# Designing a minibinder against D,D-heptose 1,7-bisphosphate phosphatase

A loop tyrosine marks this site on bacterial D,D-heptose 1,7-bisphosphate phosphatase, between a cluster of charged and polar residues and a hydrophobic helix face. The structures are predicted, and every effect comes from comparing computed interfaces, with nothing measured.

Target sequence: MKAVVVTNQSGVARGYFTEEFVRTVHACIQKTLIEKGAFIDAFYYCPHHQTEGIGVYLQYCTCRKPEAGMLIRASAEMDIDLARSYTVGDMLKDIQAAGKIRAKGVLVKTGYGVNTIEKELLPESAGIIRPHYIAEDILDAVKWIMEDRLRV

Starting binder, 92 residues: MTLDEIVEEAEERFGDDDAEVLGHDDDVAVIKLPEDAALRFVREVFDIDVDVDNTGELVFVRDPKNGGALNHAFQLEKDEEEGTVSIQPMKI

Modelled complex:
Amino acid sequence: MKAVVVTNQSGVARGYFTEEFVRTVHACIQKTLIEKGAFIDAFYYCPHHQTEGIGVYLQYCTCRKPEAGMLIRASAEMDIDLARSYTVGDMLKDIQAAGKIRAKGVLVKTGYGVNTIEKELLPESAGIIRPHYIAEDILDAVKWIMEDRLRV
Amino acid sequence: MTLDEIVEEAEERFGDDDAEVLGHDDDVAVIKLPEDAALRFVREVFDIDVDVDNTGELVFVRDPKNGGALNHAFQLEKDEEEGTVSIQPMKI
């Protein structure tokens, strides 16, 4: 099982920081994980924005979540079966991106997750995609995923 | 803590005269404060001990409610001419 990070980073498009800064953040995360005996297989980010951007970053793209372009690219580059995969995220756009590639979406209550539940999931709305599981945190999400993988 | 909550906290503590929100989205915010206010904001809101020697360094914010898991990263950018510091939290 591969662990892949996919993030929206519109600060690049807006000129607040560079792609190099984003890569530095990801490198620091990876270094910390490696020191603890773990690692992320790959990091992907979307530096674009549709209406708020500088130069090449101002564009309609297929990678900014809820679009699934980063997930599709990860599948192509690392030979990942997306239909057997899970996304773990704290915003509705993470669940929507999973739905577009027929992966299962897991919402964590940490980070932005409580806000997502209160503002987007509790109100009854037709056509809203819902997570397959709502986890207390990432550990709970992983436990659920490991159990779900064993089901026929 | 969300980016919305971070922006609201800055505006509540310092008001429109001292707190300037330069950008706000669901994956990034930029808040400009006078230098002393910025350092105090980081210490009090993020519970991180910083000083003027930390400008230009990458800082990771932990969420105490999530067992100390990382929520945001940011950098302090100093404007010597204005005497201000910009705080640029990005969702990680």

Each round mutates the parent, the best binder so far, which is replaced only when a variant is favored over it.

## Loop contacts and the aromatic surface

Round 1. What comes of tyrosine in place of Asn66 and alanine in place of Lys91? Asn66 rests on target Thr110, while Lys91 pairs with target Asp90 and lies against Met91 and Tyr112.

Result: The calculation is indifferent. Tyr66 still meets Thr110, and Ala91 keeps only a backbone hydrogen bond to target Gln9. The salt bridge may be dispensable, or offset by gains elsewhere.

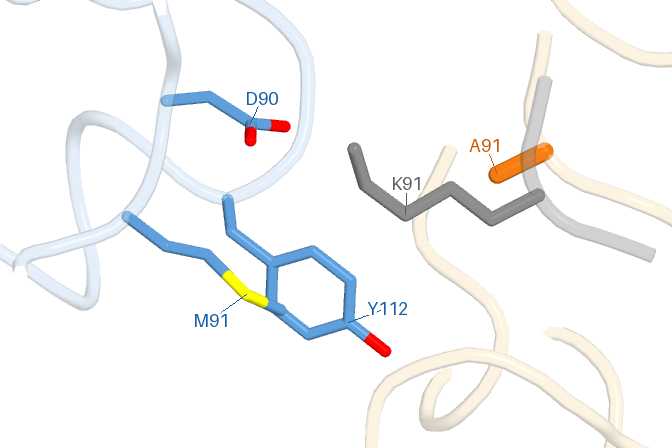
Alanine in place of Lys91 near target Asp90, Met91 and Tyr112, with the old side chain gray, the new orange and the target blue. Throughout, dashed lines are the polar contacts of just the one model drawn; the discussion ignores those that don't recur across predictions.

Round 2. How does lysine fare in place of Gln75, a loop residue against target Phe21?

Result: The calculation favors it, and Lys75 enters the parent. The contact is unchanged, though lysine's longer hydrocarbon stem may suit the ring better.

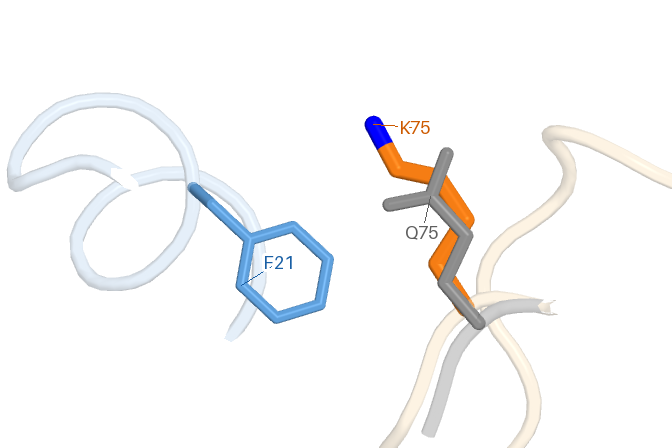
Lysine in place of Gln75, beside target Phe21.

Round 3. What about leucine in place of Met1 and glutamine in place of Val28? Met1 grazes target Tyr112, and Val28, on the second strand, nestles against target Gly11, Tyr16 and Phe17.

Result: The pair is strongly disfavored, and no reliable binding arrangement emerges. A polar amide in valine's hydrophobic niche is the likelier cause, but neither mutation is tested alone.

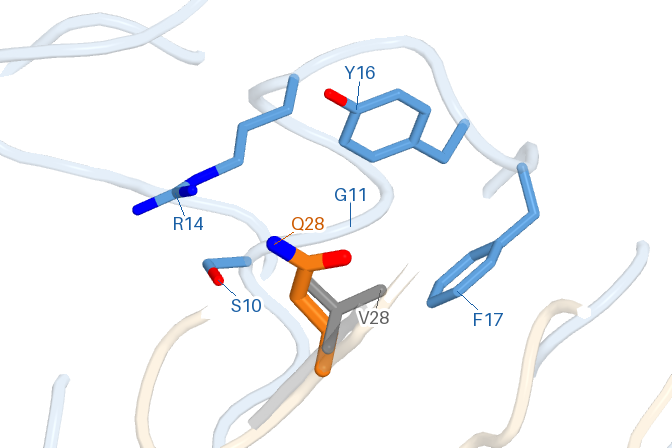
Glutamine in place of Val28, among target Gly11, Tyr16 and Phe17.

Round 4. What happens with alanine in place of Val30, which leans on target Tyr16 from the same strand?

Result: Alanine is favored and carried forward. It still touches Tyr16, although binder Leu22 and Asp25 lose hydrogen bonds to target Tyr16 and Ser10, respectively. A smaller side chain may let the ring settle more comfortably.

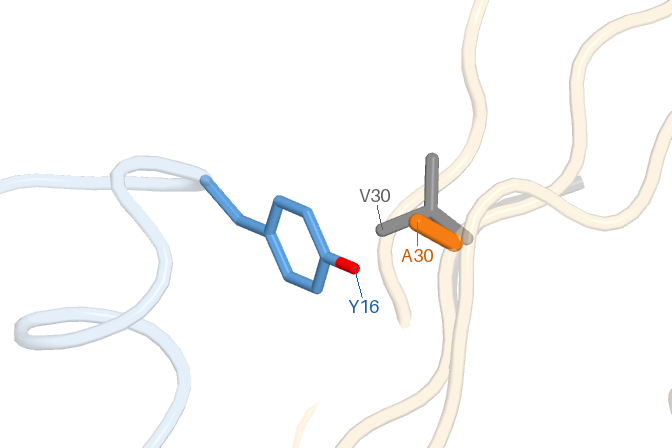
Alanine in place of Val30, beside target Tyr16.

## The charged cluster and the helix face

Round 5. What follows from lysine in place of Leu3 and leucine in place of Asp25? Leu3 hydrogen-bonds through its backbone to target Tyr112. Asp25 forms salt bridges with target Arg14 and Arg64 and a hydrogen bond with His49.

Result: The calculation strongly disfavors this variant and cannot place it with confidence. Removing a negative charge from between arginines is a plausible cause, though Lys3 may contribute.

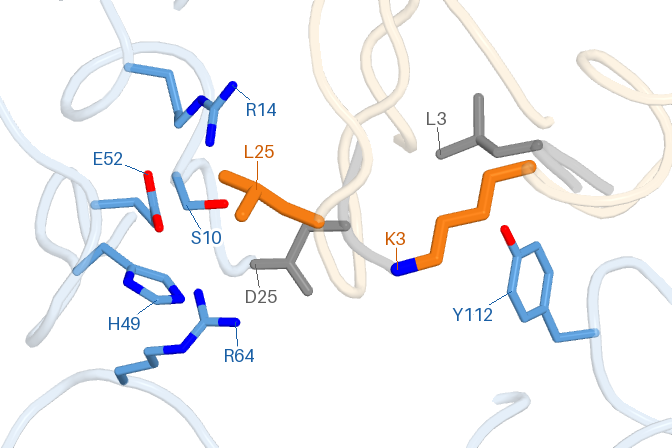
Leucine in place of Asp25 and lysine in place of Leu3, with target Arg14, His49, Arg64 and Tyr112.

Round 6. How do lysine in place of Arg62 and phenylalanine in place of Pro89 compare? Neither original residue touches the target consistently.

Result: They rank about level with the parent. Lys62 stays clear and Phe89 only brushes target Phe17, probably too lightly to matter.

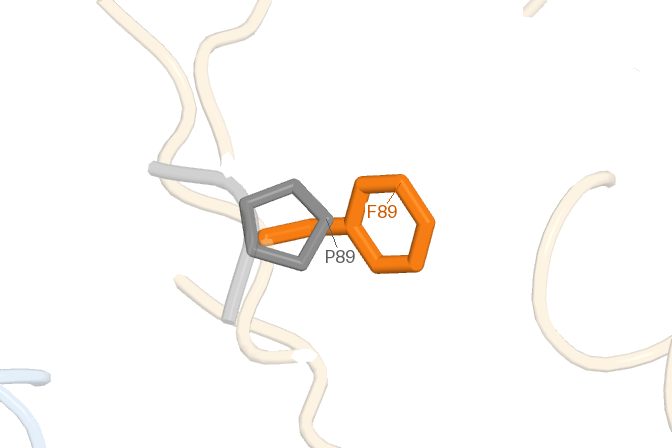
Phenylalanine in place of Pro89, with no target residue close enough to draw.

Round 7. What does alanine do in place of Met90, whose side chain reaches from a loop across target Gln9, Phe17, Phe21, Val22 and Val25?

Result: The calculation has no clear preference, so methionine stays. Ala90 retains only Phe17. New contacts from binder Asp25 to target Ser10 and binder Leu58 to target Thr24 may compensate.

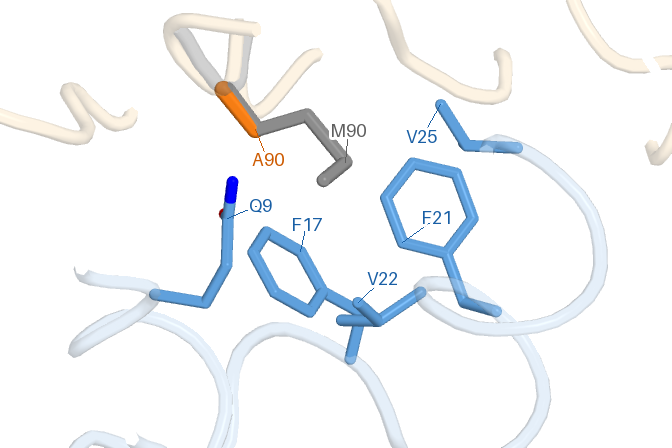
Alanine in place of Met90, facing target Phe17, Phe21 and Val25.

Round 8. What of glutamate in place of Leu39 and threonine in place of Glu77? Leu39, in the second helix, has no lasting target contact, and Glu77 skims target Tyr16.

Result: Little changes. Neither new residue engages the target, suggesting that Glu77's light touch adds little.

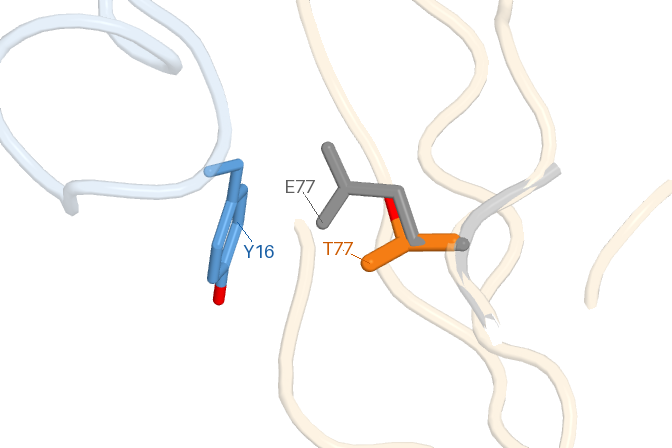
Threonine in place of Glu77, near target Tyr16.

Round 9. What is the effect of proline in place of Leu58 and alanine in place of Gln88? Both sit in loops, Leu58 against target Phe21, Val25 and Cys28, and Gln88 against target Tyr16.

Result: Favored by the calculation, both join the parent. Pro58 covers Phe21, Thr24 and Val25, while Ala88 touches Tyr16 and Phe17. The backbones of binder Leu22 and Gly23 also hydrogen-bond to Tyr16. Compact nonpolar residues may fit this surface more closely, though the credit cannot be divided.

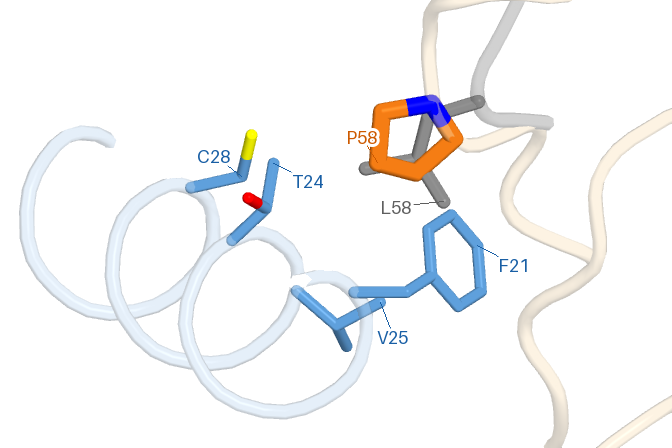
Proline in place of Leu58, against target Phe21, Thr24, Val25 and Cys28.

## From the periphery to the acidic loop

Round 10. How about glutamine in place of Arg40, in the second helix, and lysine in place of Arg62, on the third strand? Neither arginine holds on to the target.

Result: The pair is neither favored nor disfavored. Both replacements also stay off the interface, which probably explains the tie.

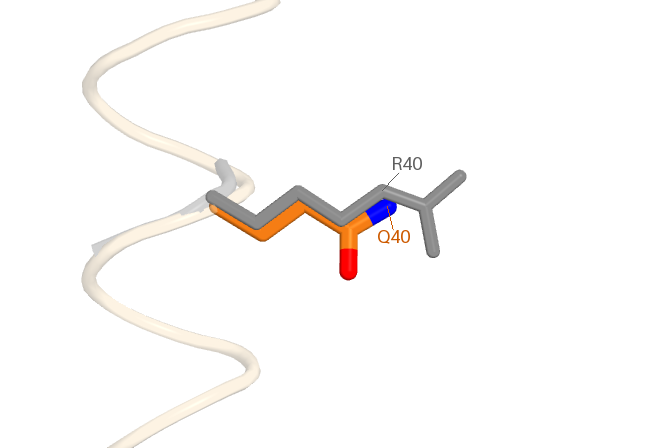
Glutamine in place of Arg40, with no target residue close enough to draw.

Round 11. What does lysine in place of the non-contacting Arg62 do alone?

Result: The outcome is much the same as the parent's. Lys62 keeps the charge and finds no partner. Binder Gly23 loses its hydrogen bond to target Tyr16 at no evident cost.

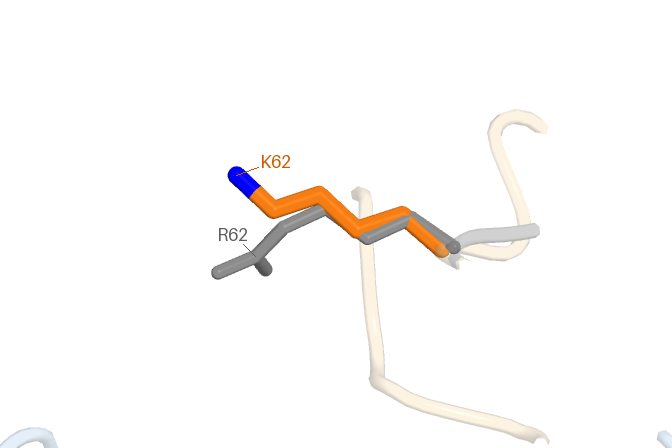
Lysine in place of Arg62, with no target residue in view.

Round 12. What happens with aspartate in place of Glu80, a loop residue with no stable target contact?

Result: The calculation rates the two alike. The shorter acid also stays clear, so the target presumably sees little difference.

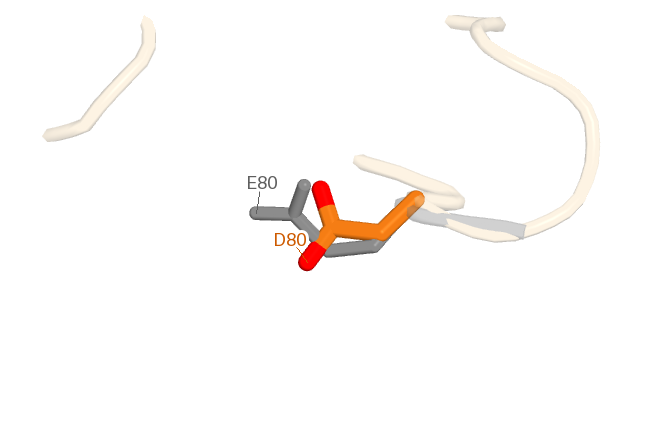
Aspartate in place of Glu80, with no target residue in view.

Round 13. How do asparagine in place of Asp4 and alanine in place of Gly23 fare? Asp4 grazes target Tyr112 from the first helix, and Gly23, on the first strand, hydrogen-bonds through its backbone to target Tyr16.

Result: This combination is disfavored. Asn4 still grazes Tyr112, while Ala23 presses on Tyr16 instead of hydrogen-bonding. Binder Asp25 loses its packing on target Arg14 and its bonds to His49 and Arg64. The added methyl may nudge the strand aside, though its effect is not isolated.

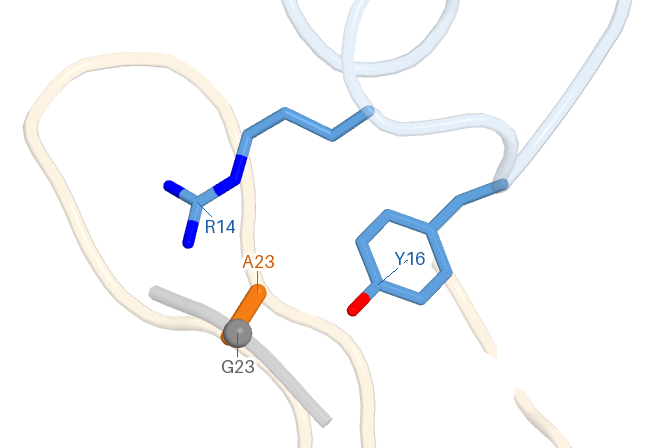
Alanine in place of Gly23, near target Arg14 and Tyr16.

Round 14. What comes of alanine in place of Gly15 and leucine in place of Gly56, both in binder loops without regular target contact?

Result: The calculation favors the pair, which becomes the parent. Ala15 stays clear and Leu56 just reaches target Phe21. Binder Asp25 trades its hydrogen bond with target His49 for one with Ser10, binder Asp26 settles against target Lys93, and the backbone bonds to Tyr16 disappear. These contacts do not clearly explain the gain, though replacing glycines may stiffen the loops.

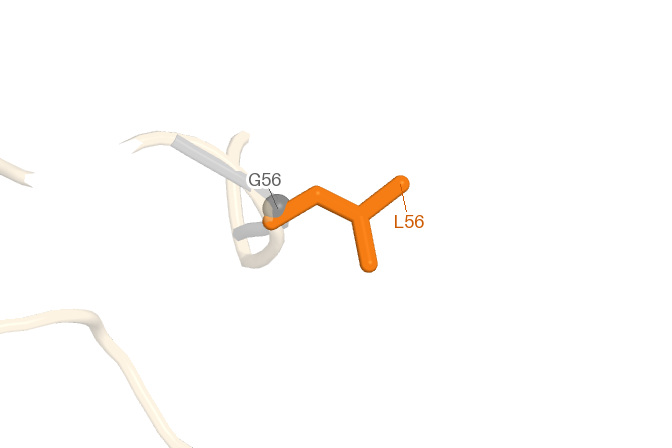
Leucine in place of Gly56, with no target residue close enough to draw.

Round 15. What about glutamate in place of Asp26 and lysine in place of Glu77? Asp26 lies against target Met91 and Lys93, forming a salt bridge with the latter, and Glu77 skims target Tyr16.

Result: These mutations are disfavored. Glu26 keeps Met91 and the salt bridge but no longer packs on Lys93, which gains a salt bridge with binder Asp27. Lys77 brushes target Gly15 and Tyr16. The longer acid may fit less snugly, or the charge reversal may be responsible.

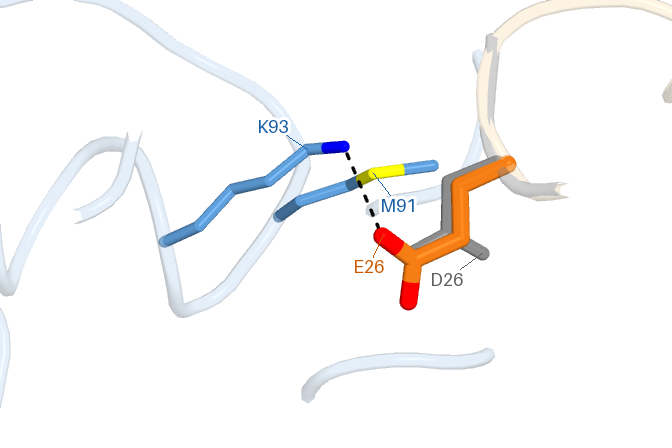
Glutamate in place of Asp26, beside target Met91 and Lys93.

## What the target wants

The best design carries Ala15, Ala30, Leu56, Pro58, Lys75 and Ala88. The calculation strongly favors it over the start and predicts its interface with confidence.

Final binder: MTLDEIVEEAEERFADDDAEVLGHDDDVAAIKLPEDAALRFVREVFDIDVDVDNTLEPVFVRDPKNGGALNHAFKLEKDEEEGTVSIAPMKI

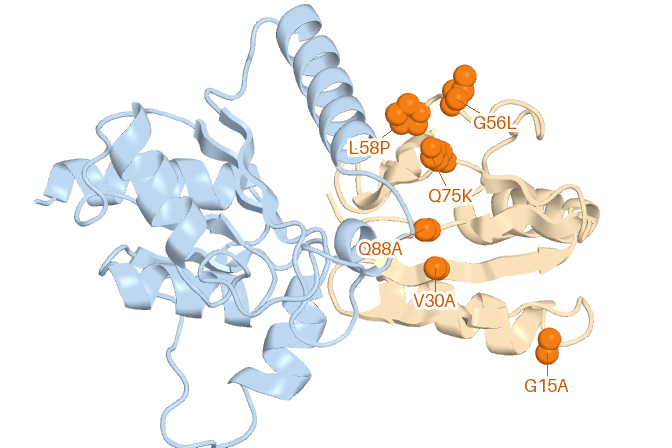
The final complex, with the target pale blue, the binder pale orange and side chains that differ from the start as orange spheres.

The predictions favor keeping binder Asp25, Asp26 and Asp27, short acids facing target Arg14, Lys93 and Arg64, respectively. Around target Tyr16 and Phe17, they favor small nonpolar residues: Val28, Ala30 and Ala88. The helix face bearing target Phe21, Val25 and Cys28 is covered by the binder's hydrophobic Pro58, Phe60, Ala73 and Met90, although Met90 tolerates alanine. Lysine is preferred to glutamine at binder position 75, beside target Phe21.

Judging from paired mutations only, the predictions argue against a polar residue at binder position 28, a hydrophobic one at 25, a longer acid at 26 and added bulk at 23. Conservative swaps away from the interface, as at 62 and 80, offer little predicted gain.